Designing a minibinder for an RDAC family protein

The target, from an RDAC family protein of Traorella: MAEINFSHIFDINQLFKKKEIDYSIHLFGGCSSCGAYLICEGETVERKQLEAIMNDYFKEKWLKVHLSDDLSLSVESLLK

The starting binder, 94 residues long: SRRRAAREIIDAIAEVAREDPDFFEKFFNGSDEEREKLRKESPPVNKFYDVMNRKMGMLSARFTMRLFDVIEDNIGDPEKIKRELEKAAEEELN

Computed backbone of the complex, before any changes:
Amino acid sequence: MAEINFSHIFDINQLFKKKEIDYSIHLFGGCSSCGAYLICEGETVERKQLEAIMNDYFKEKWLKVHLSDDLSLSVESLLK
Amino acid sequence: SRRRAAREIIDAIAEVAREDPDFFEKFFNGSDEEREKLRKESPPVNKFYDVMNRKMGMLSARFTMRLFDVIEDNIGDPEKIKRELEKAAEEELN
């Protein structure tokens, strides 16, 4: 089951802080697997760059994310 | 409700901080394998994971960022962690 959990949220937010990227990642509310989204906290960054940074992190976990225009995230499993 | 979700999260964090005082330092610095081992070996830690995964999305983005900062800044002081989280919840939910 491919989903983003709180450990992923913590790690990505730490990664963004370390790289001085003024974005944060959050879970949608209401249910346990409603998905995730980013919030721009400062200067904008190209979506492809944000996506690449996150996917460098997620590939070790056998996950891949896609960042939409509205900053929502979708996730897929790389496991067969 | 958001208030009940915040209470569950604060209580779960406080329980871990009291019962397994080394956990948060290990979590912040750990690999996926280390985190999973800690989760399986400690019932309070497993409960913390479950609560966070079910309830964190009900809280604002600002509160969740403060939550991690409070824990990280106060590792080793479970009473201060609880007090600061309660203060953060009051500020963010009112």

The site includes a target helix bearing Phe6, Ile9, Phe10 and Asp11, and a strand bearing His26 and Leu27. Below, target residues are always marked as such, and all others belong to the binder. Structures and outcomes alike are computed predictions, unconfirmed by experiment.

What happens with Phe48→Trp in helix 4? It is predicted to be harmless but no better, so the starting design stays. Either ring rests against target Phe6, although Phe27 loses touch with target Phe10 in the variant. There appears to be room for a larger aromatic side chain.

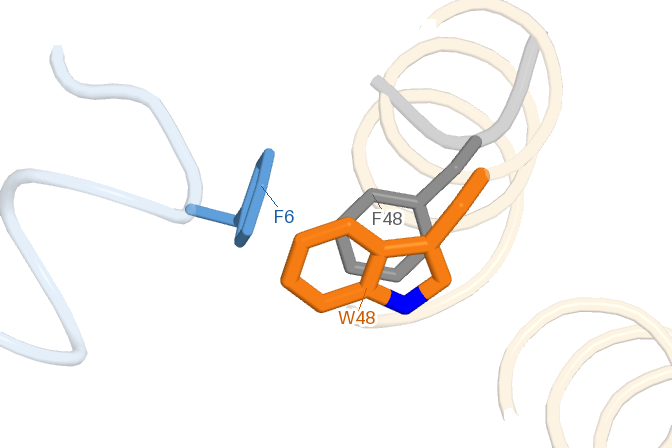
Phe48→Trp beside target Phe6, with the old side chain gray, the new one orange and the target blue. Throughout, dashed lines are the polar contacts of just the one model drawn; the text counts only contacts that most of the models share.

How do Phe28→Met and Asn53→Gln fare together? They are predicted to improve binding, and the variant becomes the best design so far. Met28 takes over the contact with target Phe10. Gln53 keeps the hydrogen bond to the backbone of target Phe6, and its longer side chain also reaches target Asn5. Elsewhere, Met65 meets target Ser24, Phe68 meets target Ile9, and Glu72 pairs with target Lys17. Neither mutation can be credited alone.

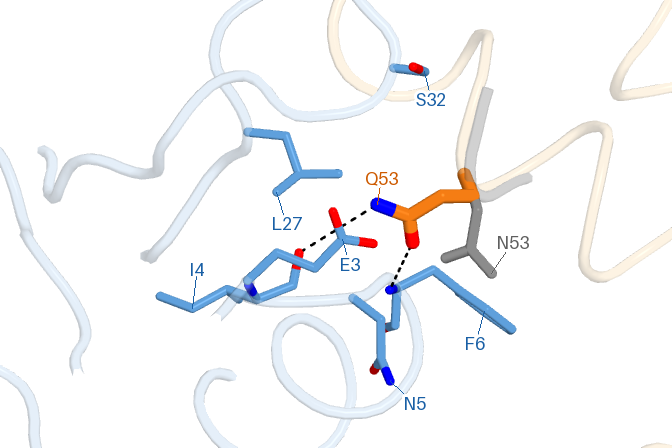
Asn53→Gln among target residues including Glu3, Asn5 and Phe6.

What follows from Asp32→Asn and Arg35→Ser in helix 3? The result is a large predicted loss, and both are dropped. Asp32 normally forms a salt bridge with target Lys61, and Arg35 with target Asp11. The variant cannot be placed reliably on the target, plausibly because neutral side chains cannot supply that charge pairing.

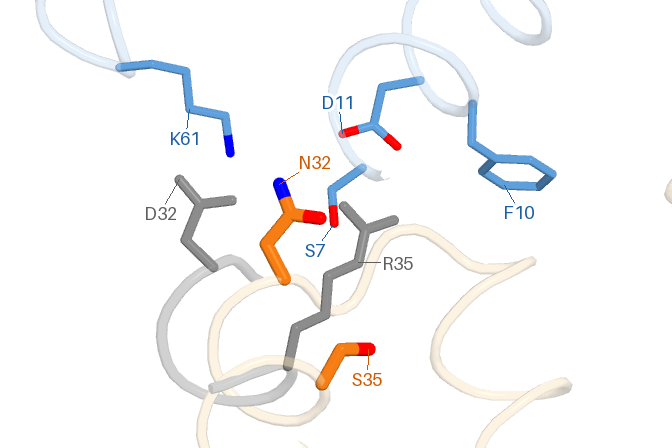
Asp32→Asn and Arg35→Ser with target Ser7, Phe10, Asp11 and Lys61.

What do Phe27→Asn, Gln53→Thr and Ala61→Asn do? They are predicted to be very harmful and are not kept. In the best design so far, Phe27 covers target Phe6 and Phe10, Gln53 bonds to the target backbone, and Ala61 lies against target His26. The variant's binding mode is uncertain, so lost hydrophobic cover, shorter reach and crowding are all possible causes.

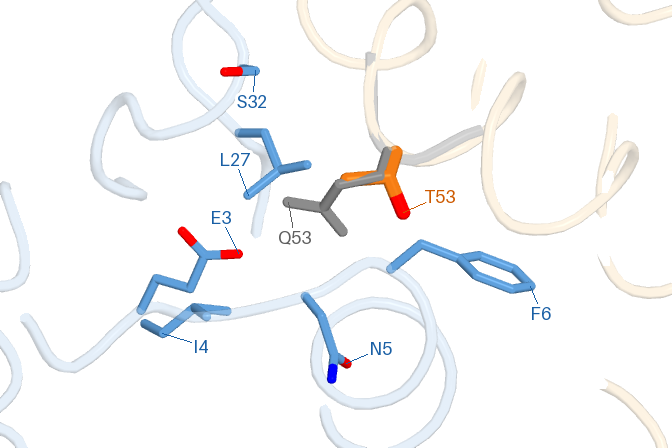
Gln53→Thr, laid onto the earlier design's pose, near target Glu3, Asn5 and Phe6.

How does a variant with Asp32→Ile and Met65→Phe compare? It is far inferior by the score and is set aside. Ile32 touches target Ser7 and Lys61 but cannot form the salt bridge. Phe65 keeps methionine's contacts with target Asn13 and Ser24 but loses target His26, and Phe68 leaves target Ile9. The missing charge, the rigid ring or both could be responsible.

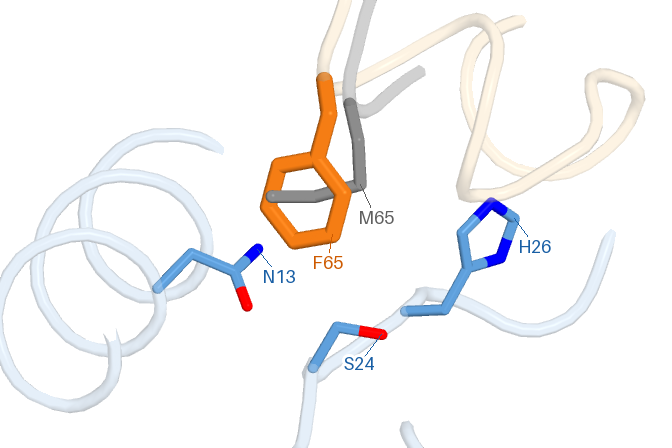
Met65→Phe with target Asn13, Ser24 and His26.

What is the effect of Phe27→Leu, Asp32→Val and Arg35→Ser? They are predicted to impair binding severely and are discarded. No dependable complex emerges. Leucine offers target Phe6 and Phe10 less surface than the original ring, while the other mutations remove the charges facing target Lys61 and Asp11. The earlier neutral replacements in helix 3 suggest that those changes could suffice.

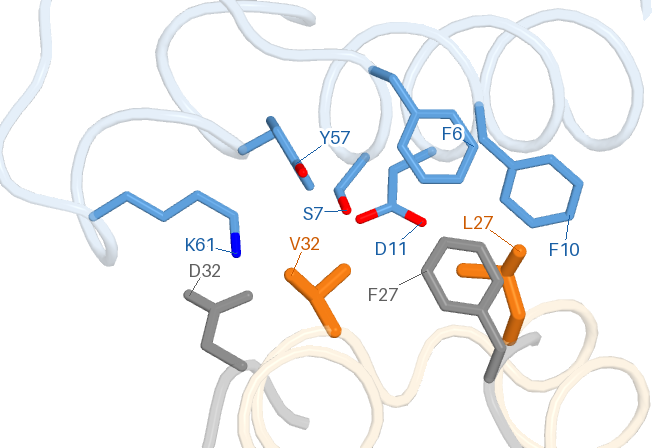
Phe27→Leu and Asp32→Val, laid onto the earlier design's pose, near target Phe6, Phe10, Asp11 and Lys61.

What comes of Met56→Lys, Ala61→Gln and Glu72→Gln? This is a large predicted loss, and none is retained. Met56 ordinarily nestles among target Phe6, Ile9 and Leu27, a nonpolar setting likely to disfavor lysine. Glutamine might crowd target His26 at position 61, and at 72 it cannot form a salt bridge with target Lys17. With the variant's placement unresolved, these remain inferences.

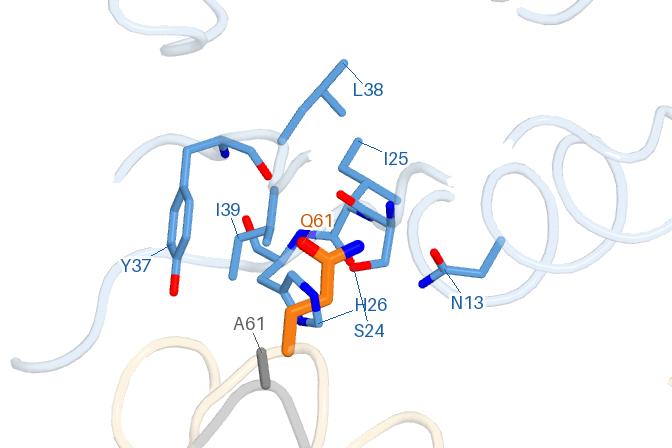
Ala61→Gln, laid onto the earlier design's pose, near target Ser24, His26 and Ile39.

What does Met65→Gln do by itself in helix 5? It is predicted to be harmful, so methionine stays. Met65 fits against target Asn13, Ser24 and His26, whereas glutamine only grazes them. The side chains are similar in length, suggesting that methionine's nonpolar character matters. A new hydrogen bond from Glu72 to target Gln14 apparently does not compensate.

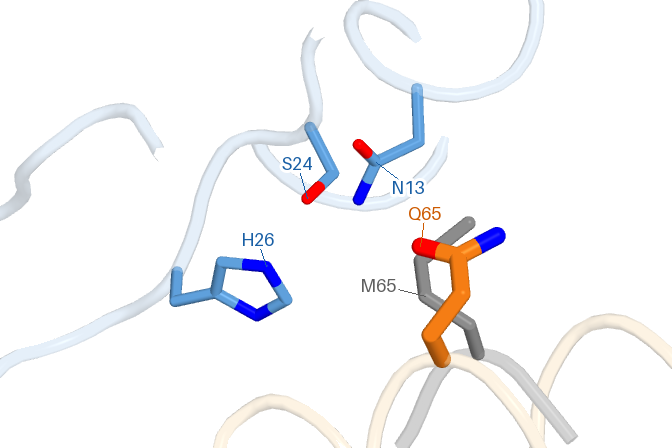
Met65→Gln with target Asn13, Ser24 and His26.

How does Arg35→His fare? The variant is far inferior by the score, and arginine stays. The salt bridge to target Asp11 gives way to a complex too uncertain to interpret. Histidine is shorter and mostly uncharged, so this isolated change suggests a need for arginine's reach, its charge or both.

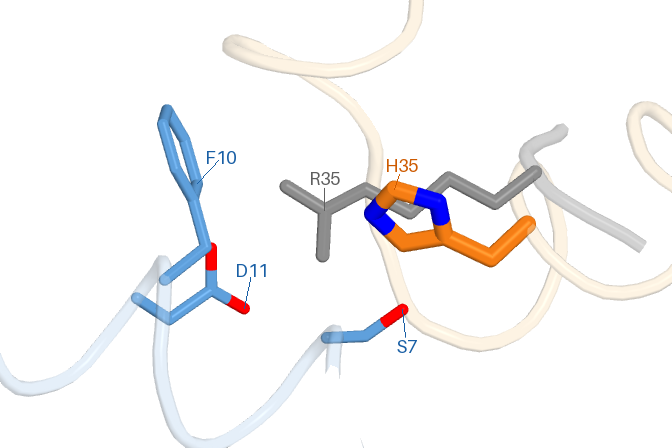
Arg35→His, laid onto the earlier design's pose, with target Ser7, Phe10 and Asp11.

What about Phe68→Trp in helix 5? It is predicted to be helpful and joins the best design so far. Phenylalanine contacts target Ile9 and Phe10, while tryptophan spans target Phe6 and Phe10. Its broader ring probably covers this aromatic patch better. The gain comes even though Glu72 loses its salt bridge with target Lys17 and Asp32 sits near the like charge of target Asp11.

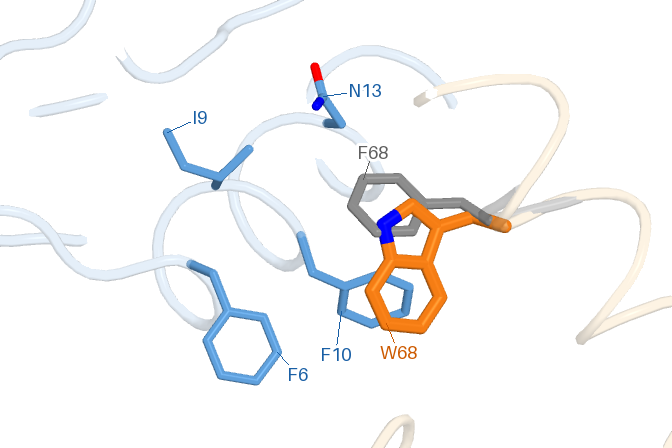
Phe68→Trp with target Phe6, Ile9, Phe10 and Asn13.

Where do Arg35→Lys, Tyr49→Phe and Gln53→Asn lead? They are predicted to impair binding greatly and are left behind. Beforehand, Arg35 pairs with target Asp11, Tyr49 touches target Phe6, and Gln53 reaches target Glu3, Asn5 and Phe6. Afterward, there is no trustworthy arrangement to inspect. Lysine keeps the charge but may miss arginine's hydrogen-bonding geometry, though the other mutations could also contribute.

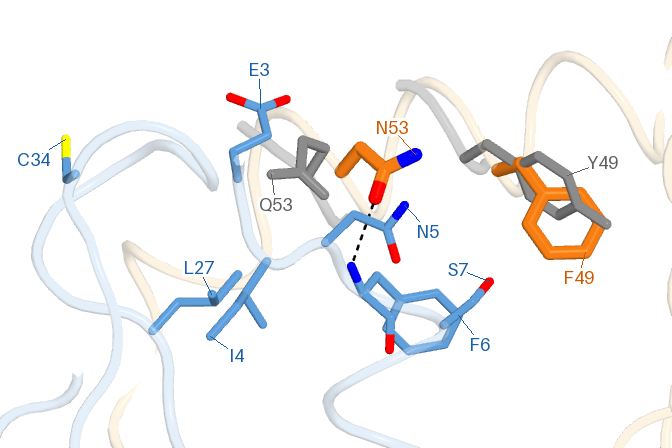
Gln53→Asn and Tyr49→Phe near target Glu3, Asn5, Phe6 and Ser7.

What does Tyr49→Phe do alone? It gives a predicted loss and is not adopted. The ring still meets target Phe6 without its hydroxyl, but the backbone hydrogen bond between Gly57 and target Gly29 disappears. A small shift of the binder may be involved; the local contacts do not explain the result.

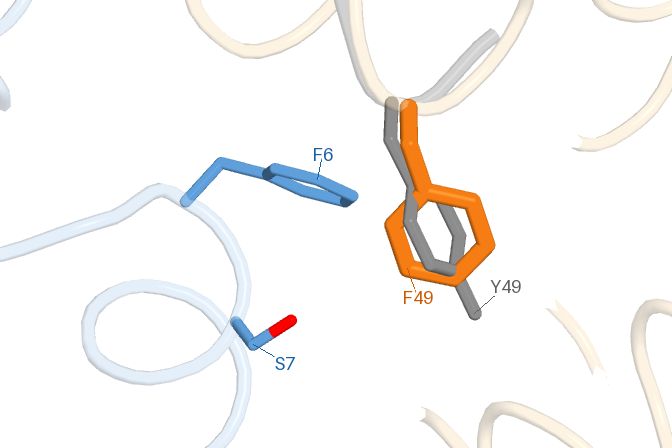
Tyr49→Phe with target Phe6 and Ser7.

How does Arg54→Ser in helix 4 compare? It is about level by the score, so the best design so far stands. Neither side chain makes lasting contact with the target, which probably explains the tolerance.

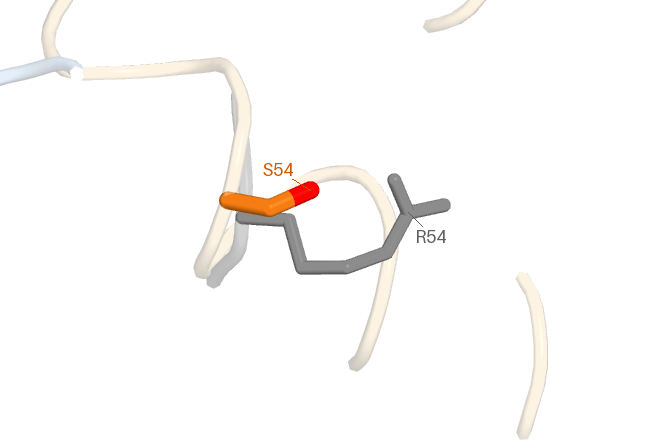
Arg54→Ser, with no target residue close enough to be drawn.

What if Phe48→Trp and Tyr49→Phe are combined? The pair is predicted to be harmless, without advantage, and is not carried forward. Both positions still contact target Phe6, and Met58 gains a backbone hydrogen bond with target Gly29. Tryptophan seems to offset the cost of Phe49, perhaps through that bond.

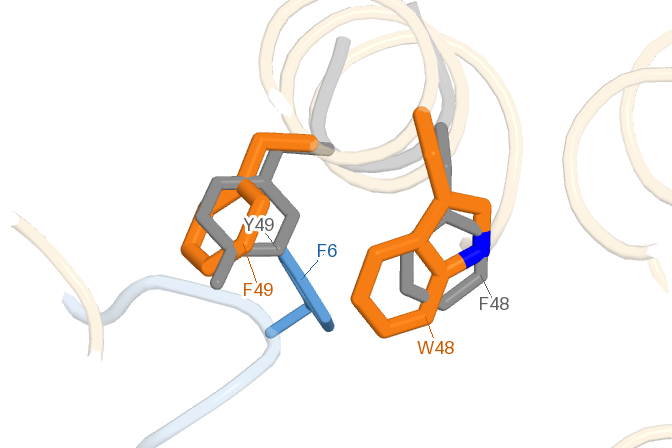
Phe48→Trp and Tyr49→Phe with target Phe6.

What results from Tyr49→Phe, Ser60→Thr and Thr64→Ile? They bring a predicted gain, and all enter the best design so far. Phe49 remains against target Phe6. Positions 60 and 64 previously lack steady contacts, but now Thr60 in the loop brushes target His26 and Ile64 in helix 5 presses against it. The Leu59 backbone also hydrogen-bonds to that histidine, while Gly57 loses its bond to target Gly29 and Met65 leaves target Ser24 and His26. Since Phe49 alone is unfavorable, the benefit probably involves Thr60, Ile64 or both.

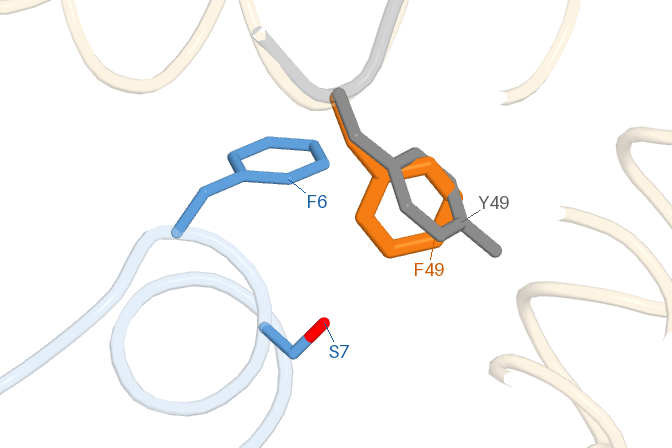
Tyr49→Phe beside target Phe6 and Ser7.

What happens with Phe48→Arg and Glu72→Asp? They are predicted to be very harmful, and neither is kept. Phe48 adjoins target Phe6, whereas Glu72 by now has no steady partner. The variant's position on the target is unclear, but putting a charge into the aromatic cluster is the likelier cause.

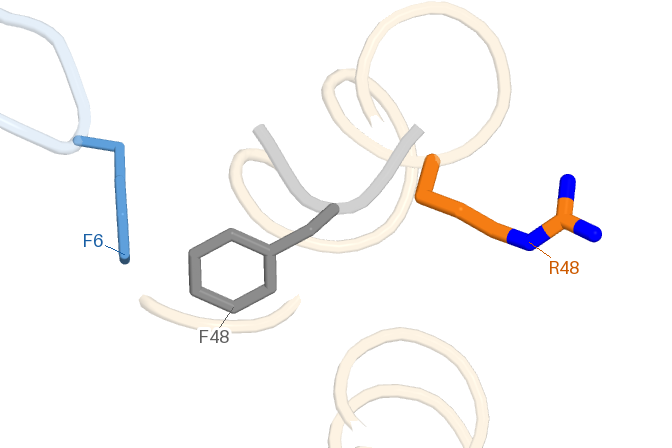
Phe48→Arg with target Phe6.

The best design overall carries Phe28→Met, Tyr49→Phe, Asn53→Gln, Ser60→Thr, Thr64→Ile and Phe68→Trp. It is far superior to the start by the score, and its interface is predicted with confidence.

Its sequence: SRRRAAREIIDAIAEVAREDPDFFEKFMNGSDEEREKLRKESPPVNKFFDVMQRKMGMLTARFIMRLWDVIEDNIGDPEKIKRELEKAAEEELN

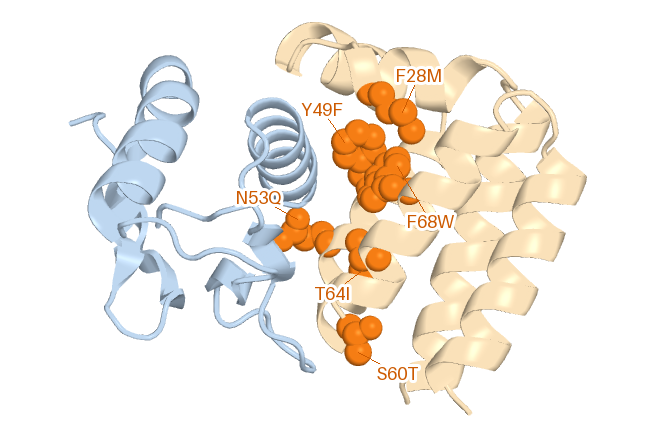
The whole final complex, with the target pale blue, the binder pale orange and side chains that differ from the start as orange spheres.

The predictions favor a hydrophobic enclosure around target Phe6 and Phe10, built from Phe27, Met28, Met52, Met56, aromatic rings at 48 and 49, and tryptophan at 68. At its rim they favor Arg35 opposite target Asp11 and, on less direct evidence, Asp32 opposite target Lys61 and Gln53 reaching the target backbone. Near target His26 and Asn13, the preferred combination is a small Ala61, a nonpolar Ile64 and a flexible Met65, supported by backbone hydrogen bonds to the histidine. They argue against replacing Arg35 or making position 65 polar and, judging from combined mutations only, against charges at 48 or 56, smaller side chains at 27 and larger ones at 61.